The target is Fatty acid-binding protein homolog 3, from Rhabditida.

Target sequence: MNLYLTLFSFCFLAIMAEAASEIPEKFFGKYDLDRSENFDEFLAAKGVSWFVRQMIKLAKVSKVLAKNETPGKYNMENLTSKKNTLYHGWELGKTFEAEGLDGVAHKITFSFKDGVLSEHHIRLNDPEHSAETYYYTIENDQLVMKMVNNGITCRRWFKRSTGKK

Starting minibinder sequence: MTEKQKQLVKEMKELLPVLEKIKSGKVSEEEKKRKEKEADEMWAFLYDEAMKNPEYRKGLGLL

A model of the two together, with the target as the first chain:
């Protein structure tokens, strides 16, 4: 039996598995909110007040997904005219703490599998009941954010920014 | 709720239908820019007001 050939094949498979954990180039860019589907219904089912559901409709939201200056690290930014979240230097599969747009500390973990970028959140003011995951895909060169709760699927479409901001 | 806050809620209710009309492309670019600026300013103010009440923070992280 050729032990050297067996070890070589094992190392090759490990290298190929490692390469599959990167965010594809098509995800990177700046995107502006274009439209939403079932967002009001989704928020209502989560107990978000009528007032907040109306005021959210005023928000122009932009998202930035980019490679960090350090290889293997990434940046995700959520931009509004009042509050921004600047999540810089995270790695896939590694939890970090940062403030959300709600002004609360979150534990955040990004992962990538089967063409889907996932963003998992736990709010530290309600850690046992606040777990949420947002699912991102690229569809027709748009960033599509999906959220599901209580049988309600919400989608938000973000178009690539065309202007200077 | 203060009188300023009541006035802003009224202004919000009046602005939202106009923003929907803008999405349909039925207004000039000048009017669109003007109304979007109003919406940005109102969002900024209402965000600060909402942050004063923990119950209103719910959902703001889902943008």

All structures and binding effects described here are predicted by computation, and none has been measured.

## Mutant 1: positions 15 and 47

Changing Leu15 to Met and Tyr47 to Glu makes the binder rank far below the starting design. No reliable bound arrangement emerges, so only the old contacts offer clues. Leu15, in the first helix, rests on the target's Leu58. Tyr47, in the second, lies against the target's Lys82 and Lys83 and hydrogen-bonds to its Leu101 backbone. Glutamate might seem suited to lysines, but it lacks the ring's broad surface and reach. That is a plausible cause, though either change could be responsible.

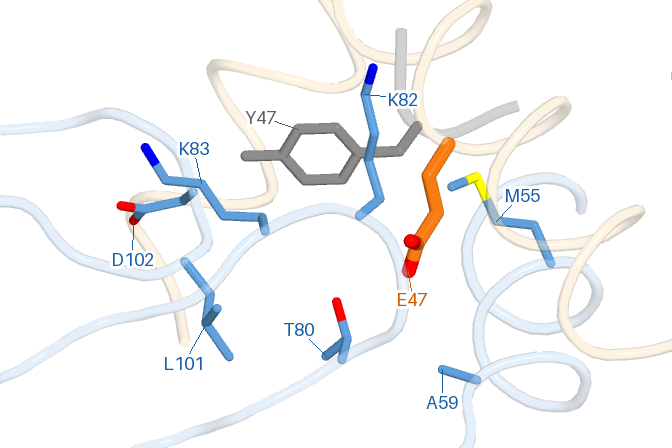
Tyr47 to Glu, laid onto the earlier design's pose near the target's Lys82, Lys83 and Leu101, with the old side chain gray, the new one orange and target residues blue. Throughout, dashed lines are the polar contacts of just the one model drawn; the description keeps to bonds found in a majority of the models.

## Mutant 2: positions 13 and 57

With Lys13 to Val and Arg57 to Tyr, the binder ranks about level with the starting design. Valine keeps the lysine's contact with the target's Trp50. In the binder's C-terminal loop, Arg57 only grazes the target's Asp102 to Val104, whereas tyrosine settles on its Phe51 and Val52. Neighboring Tyr56 loses touch with that same Val52, so packing may simply be redistributed. Neither change is kept.

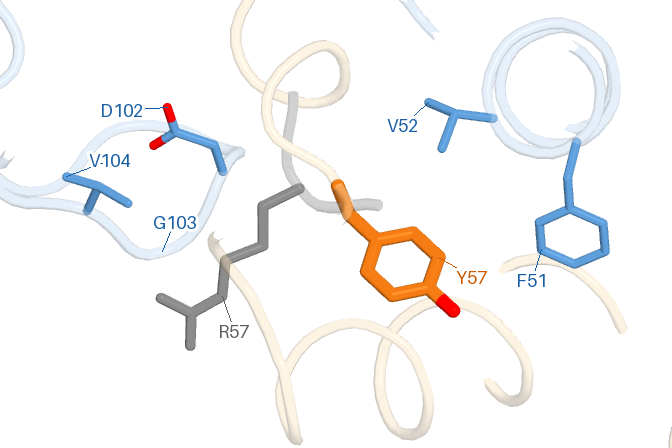
Arg57 to Tyr, with the target's Phe51, Val52 and Asp102.

## Mutant 3: position 60

Leu60 to Phe is predicted to bind worse. This loop leucine touches the target's Val52, Ile56 and Asp102, while the ring touches Val52 and Met55. The binder's Trp43 also loses its hydrogen bond to the target's Thr80 and its contact with Leu58. In this setting, the larger side chain seems to fit only by disturbing its neighbors.

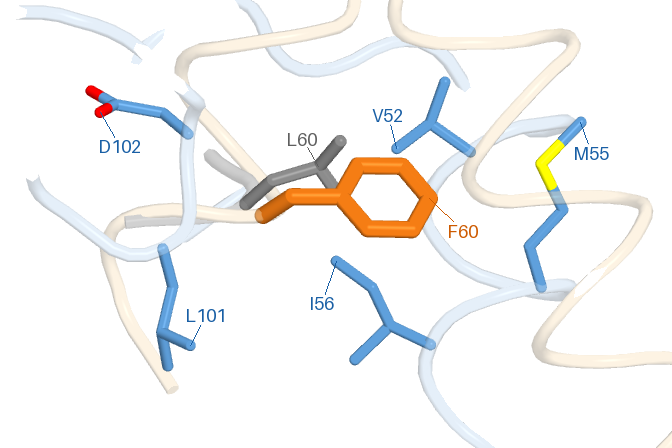
Leu60 to Phe, with the target's Val52, Met55, Ile56 and Asp102.

## Mutant 4: positions 15 and 42

Pairing Leu15 to Tyr with Met42 to Ile scores below the starting design. Both original residues, one from each helix, press on the target's Leu58. Isoleucine keeps that contact, but tyrosine hardly makes it. The binder's Leu19 gains contact with Leu58 while Trp43 loses it, and the Asp40 backbone gives up a hydrogen bond to the target's Ser81. The new shapes probably fit this hydrophobic cluster less well, though their effects cannot be separated.

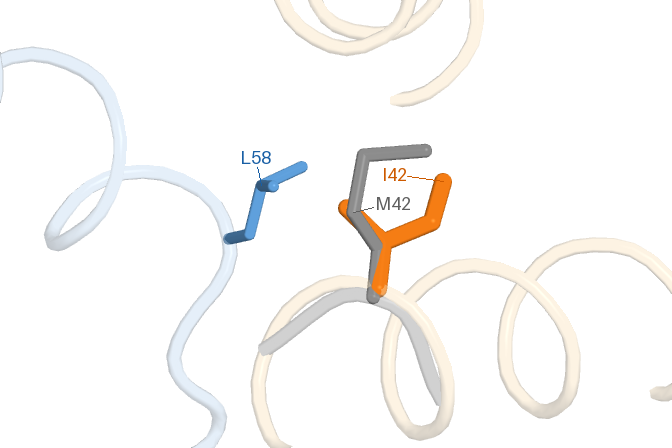
Met42 to Ile, beside the target's Leu58.

## Mutant 5: positions 36 and 61

Glu36 to His together with Gly61 to Pro ranks higher, and this mutant becomes the current lead. Histidine, in the second helix, gives up a salt bridge to the target's Lys60 and finds no lasting replacement. In the loop, glycine scarcely meets the target, but proline nestles against its Leu43, Lys46 and Tyr134. Next door, the binder's Leu60 gains a backbone hydrogen bond to the target's Arg123. Proline restricts backbone motion and may hold the loop in a useful shape, but it is not tested alone.

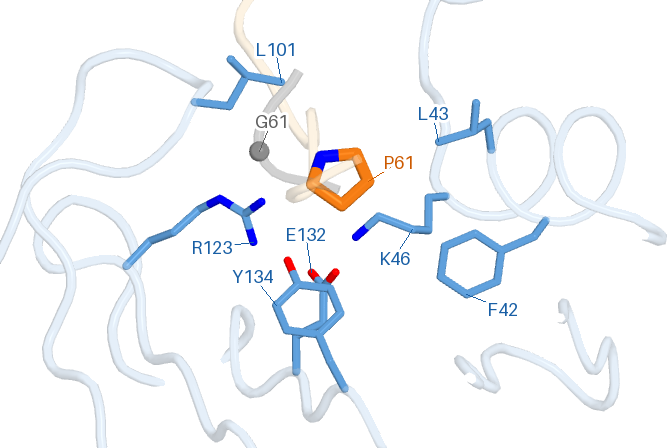
Gly61 to Pro, with the target's Leu43, Lys46, Arg123 and Tyr134.

## Mutant 6: position 63

Leu63 to Ile leaves the ranking about where it is, and leucine stays. Either side chain at the binder's last position sits among the target's Phe39, Ile56, Val61 and Leu101, with a backbone hydrogen bond to Arg156. This hydrophobic pocket appears indifferent to where the side chain branches.

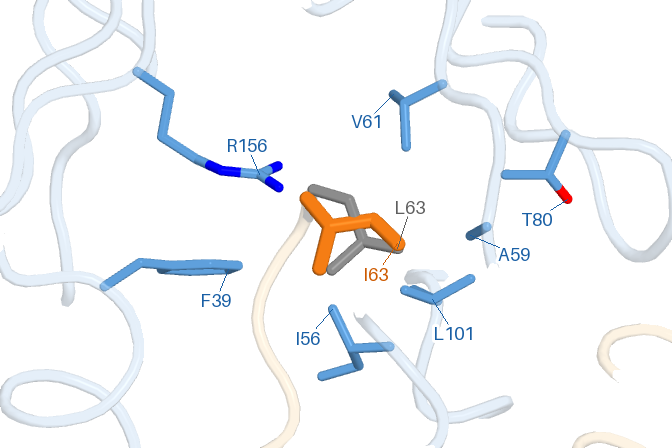
Leu63 to Ile, among the target's Phe39, Ile56, Val61 and Leu101.

## Mutant 7: position 9

Val9 to Leu scores about the same as the current lead. From the first helix, valine touches the target's Phe51, and the longer leucine reaches Trp50 as well. Both suit this aromatic surface, but the extra reach brings no clear benefit and is not adopted.

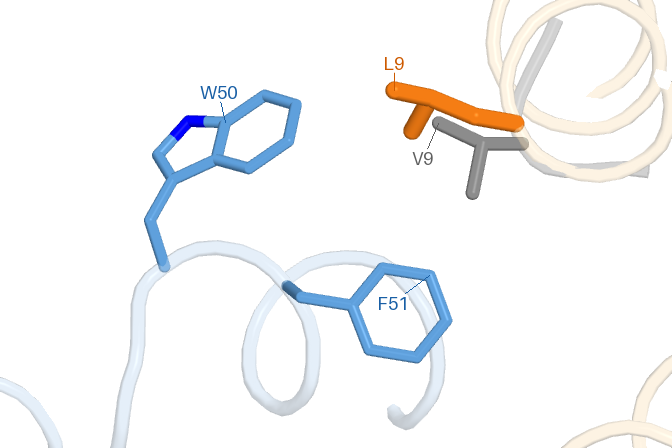
Val9 to Leu, with the target's Trp50 and Phe51.

## Mutant 8: position 17

Pro17 to Ala is expected to help, and it joins the current lead. Neither residue makes steady contact with the target, so contacts do not explain the gain. A likely reason lies within the binder: proline lacks the backbone NH that a helix uses for hydrogen bonding. Alanine favors helices and may steady this one, which carries the interface residues Leu15 and Leu16.

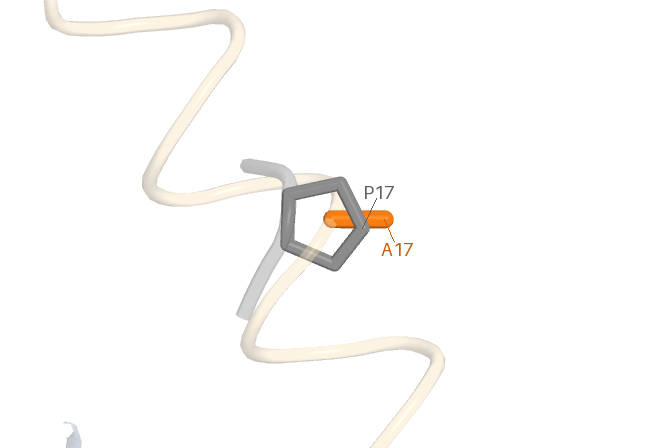
Pro17 to Ala, with no target residue close enough to be drawn.

## Mutant 9: positions 16 and 62

The combination of Leu16 to Phe and Leu62 to Lys ranks lower. Phenylalanine keeps the leucine's partners on the target, Gln54, Lys57 and Leu58. In the current lead, Leu62 lies on the target's Asn78, His121 and Tyr134, with a backbone hydrogen bond to Tyr134. Lysine loses that bond and forms a salt bridge with the target's Glu119, but also approaches its positively charged Lys63. Repulsion and the cost of partly burying a charge may outweigh the salt bridge, though Phe16 could contribute too.

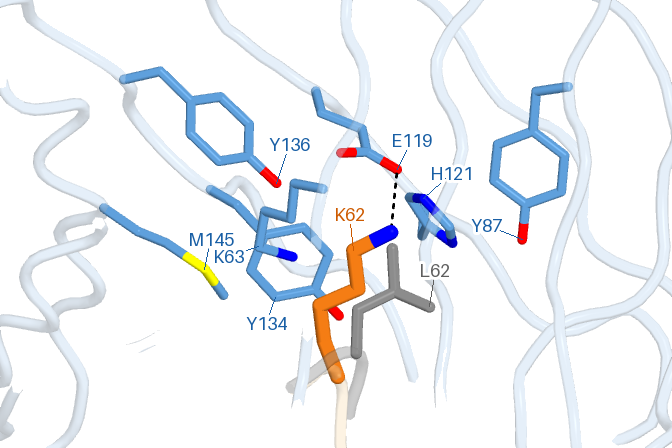
Leu62 to Lys, with the target's Lys63, Glu119, Tyr134 and Met145.

## Mutant 10: position 63

Leu63 to Gly scores below the current lead. The backbone still hydrogen-bonds to the target's Arg156, but the packing against Phe39, Ile56, Val61 and Leu101 disappears with the side chain. The binder's Tyr47 and Leu60 also lose their packing on Leu101. Since isoleucine is tolerated here, the pocket seems to need hydrophobic filling more than one exact shape.

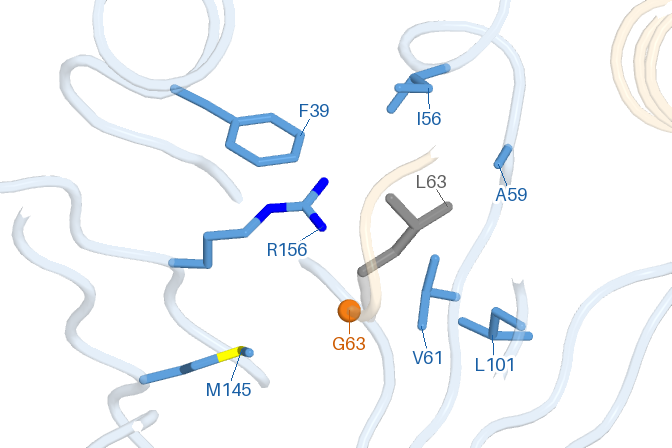
Leu63 to Gly, with the target's Phe39, Ile56, Val61, Leu101 and Arg156.

## Mutant 11: positions 44 and 62

A mutant carrying Ala44 to Val and Leu62 to Phe is predicted to bind worse. Valine adds the target's Ser81 to alanine's contact with Lys82, and phenylalanine extends to its Tyr87 and Glu119. Yet the backbone hydrogen bonds from binder position 62 to Tyr134 and from Asp40 to Ser81 are lost, and Leu60 slips off the target's Ile56 and Leu101. Added bulk at either site may displace better interactions.

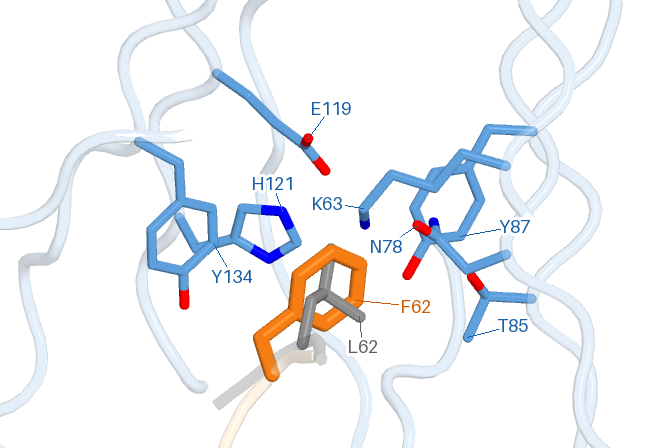
Leu62 to Phe, with the target's Asn78, Tyr87, Glu119, His121 and Tyr134.

## Mutant 12: position 62

Leu62 to Val makes no clear difference, so leucine remains. Valine trades the target's Asn78 for Met145 while keeping His121, Tyr134 and the backbone hydrogen bond. A modest aliphatic side chain appears sufficient here.

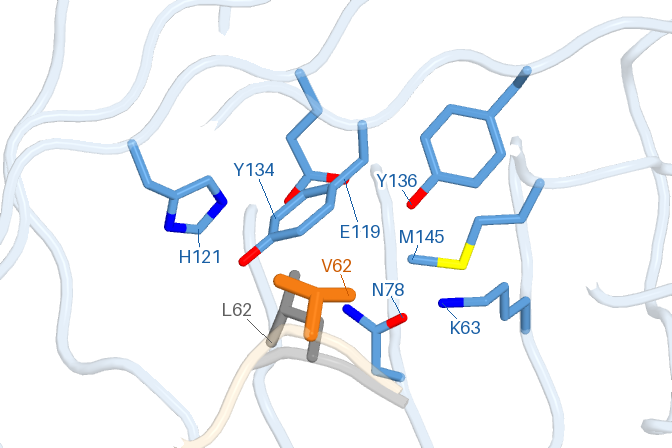
Leu62 to Val, with the target's His121, Tyr134 and Met145.

## Mutant 13: positions 13 and 19

Together, Lys13 to Ser and Leu19 to Ile are expected to hurt. Position 19 only brushes the target's Leu58 with either residue. The visible loss is at position 13, where lysine lies on the target's Trp50 and serine makes no stable contact. Valine keeps that contact in mutant 2, which suggests that nonpolar surface matters more than charge. Both new residues also favor helices less, another possible cost.

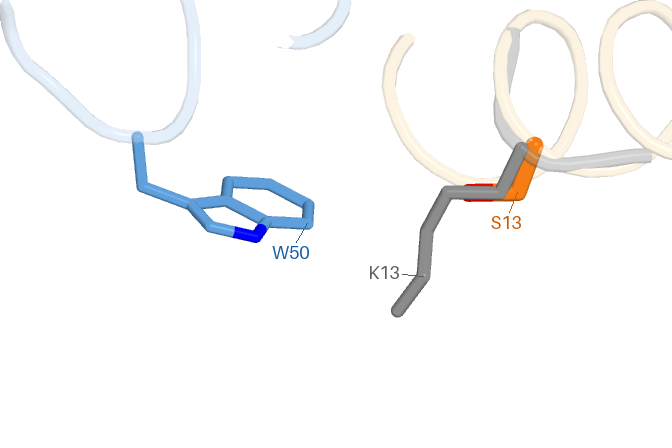
Lys13 to Ser, beside the target's Trp50.

## Mutant 14: position 43

Trp43 to Leu ranks far lower. From the second helix, tryptophan spans the target's Met55, Leu58, Ala59 and Thr80, and hydrogen-bonds to Thr80. Leucine reaches only Met55 and Leu58, and its side chain cannot hydrogen-bond. The first helix's contacts also shift, with Val9 leaving the target's Phe51 and Leu15 leaving Leu58. The large indole ring therefore appears to position the binder as a whole.

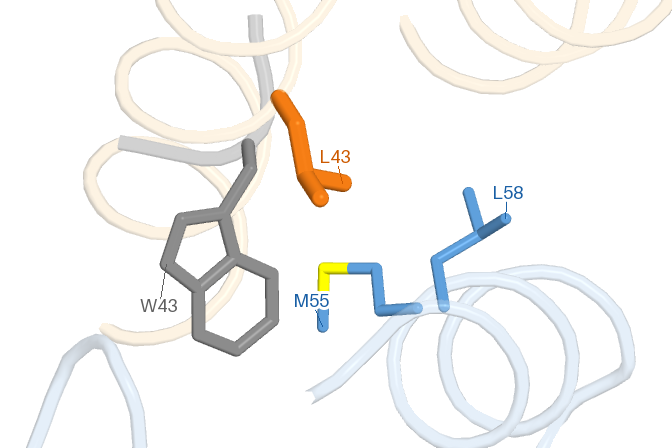
Trp43 to Leu, with the old binder laid onto the new pose beside the target's Met55 and Leu58.

## Mutant 15: position 60

Leu60 to Phe, now made in a binder containing Ala17, His36 and Pro61, scores above the current lead and is carried forward. The ring keeps leucine's contacts with the target's Ile56, Leu101 and Asp102, preserves the backbone hydrogen bond to Arg123, and adds Val52 and Met55. The binder's Leu62 loses its hydrogen bond to Tyr134, but Trp43 retains its own to Thr80.

The same change hurts in mutant 3. Neighboring Pro61 may now set the loop so that the ring fits, although the other intervening changes cannot be excluded. A substitution's value can depend on the sequence around it.

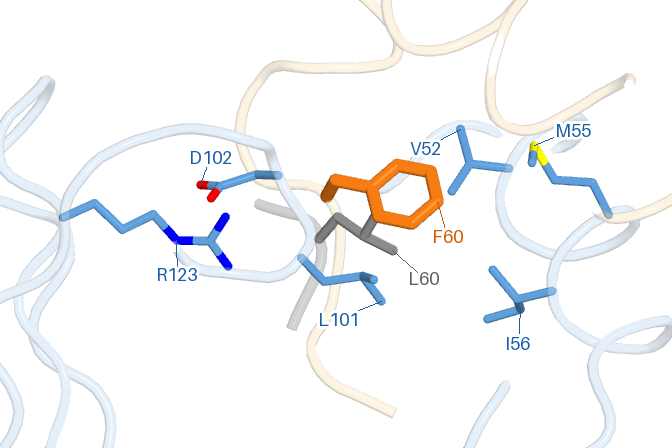
Leu60 to Phe, with the target's Val52, Met55, Ile56, Leu101, Asp102 and Arg123.

## Mutant 16: position 44

Ala44 to Asp ranks about even with the current lead and is not kept. Alanine simply touches the target's Lys82, while aspartate also hydrogen-bonds to Ser81 and the Lys82 backbone. Such bonds replace ones that these groups could make with water, which may explain the lack of a net gain.

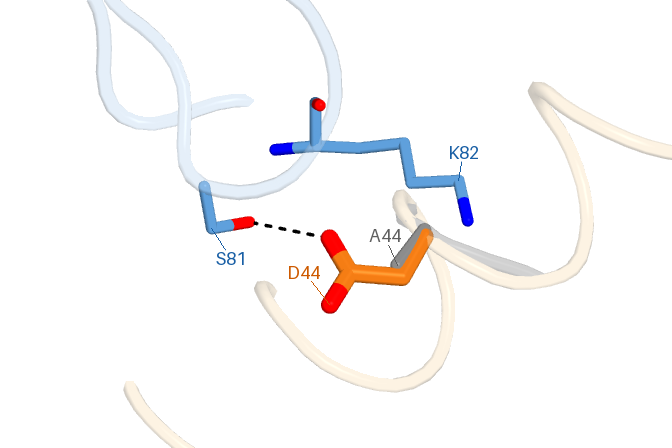
Ala44 to Asp, with the target's Ser81 and Lys82.

## Mutant 17: positions 44 and 63

Combining Ala44 to Asp with Leu63 to Met again leaves the ranking essentially unchanged, and neither is adopted. Aspartate repeats its hydrogen bonds to the target's Ser81 and Lys82. Methionine loses the target's Phe39 but keeps Ile56, Val61, Leu101 and the backbone bond to Arg156. Because aspartate alone is neutral, methionine seems to be another acceptable filler for this pocket.

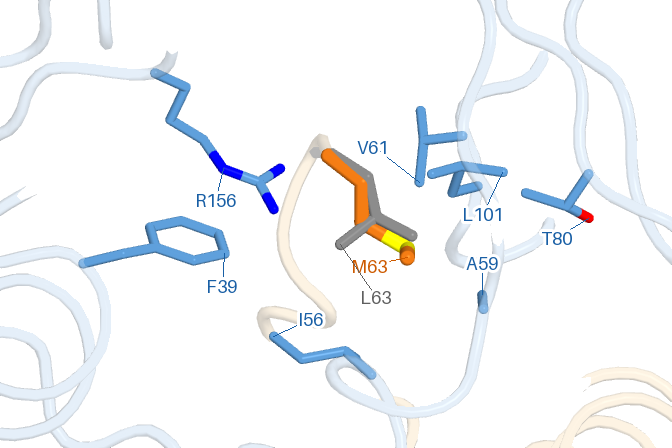
Leu63 to Met, with the target's Phe39, Ile56, Val61 and Leu101.

## Mutant 18: positions 42 and 46

With Met42 to Lys and Leu46 to Tyr, the binder scores far below the current lead. Methionine sits against the target's Leu58, which lysine hardly reaches. Tyrosine keeps leucine's contacts with the target's Phe51 and Met55 and adds Leu58, but the binder's Val9 and Met12 come away from Phe51 and Trp50, respectively. A charge in this hydrophobic patch, a ring crowding the helices, or both could account for the drop.

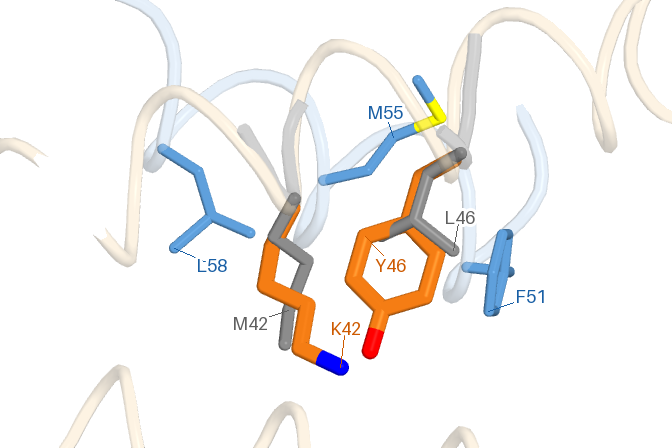
Met42 to Lys and Leu46 to Tyr, with the target's Phe51, Met55 and Leu58.

## Mutant 19: position 46

Leu46 to Pro is predicted to bind far worse, and no dependable model of the complex results. Leucine covers the target's Phe51 and Met55 from within the second helix. Proline probably sacrifices that packing and distorts the helix between Trp43 and Tyr47. This mirrors position 17, where removing a helical proline helps.

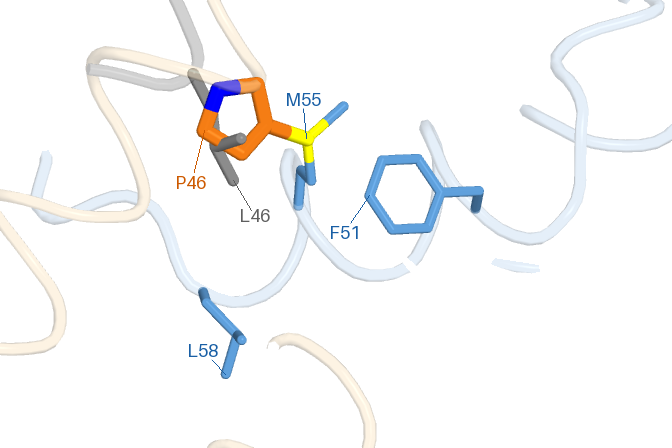
Leu46 to Pro, with the target's Phe51, Met55 and Leu58.

## The overall best design

Mutant 15 is the best design, ranking far above the start with a confidently predicted interface. It carries Pro17 to Ala, Glu36 to His, Leu60 to Phe and Gly61 to Pro.

Final sequence: MTEKQKQLVKEMKELLAVLEKIKSGKVSEEEKKRKHKEADEMWAFLYDEAMKNPEYRKGFPLL

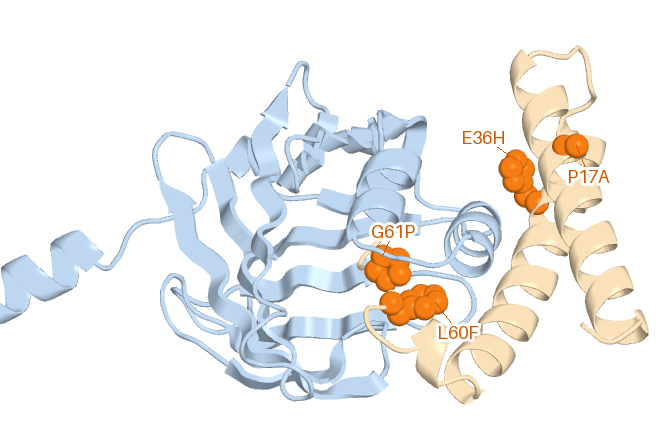
The whole final complex, with the target pale blue, the binder pale orange and the side chains that differ from the start as orange spheres.

## What this target wants

The predictions favor hydrophobic cover over the target's helical stretch from Trp50 to Leu58, supplied by the binder's Val9, Met12, Leu15, Leu16, Met42, Leu46 and the carbon chain of Lys13. Position 43 favors tryptophan, which combines broad packing with a hydrogen bond to the target's Thr80. Tyr47 similarly pairs packing with a hydrogen bond near the target's Lys82 and Leu101, though it is never changed alone.

In the binder's loop, the predictions favor phenylalanine at 60 when proline is at 61, a modest aliphatic residue at 62, and leucine, isoleucine or methionine at 63. Backbone hydrogen bonds to the target's Arg123 and Arg156 accompany this packing.

They disfavor proline within the helices and shrinking position 43 to leucine or 63 to glycine. Paired changes also suggest avoiding charge at 42, 47 or 62, serine at 13, and aromatic bulk at 15, 46 or 62. Extra contacts alone do not ensure better predicted binding, especially when they displace the packing already in place.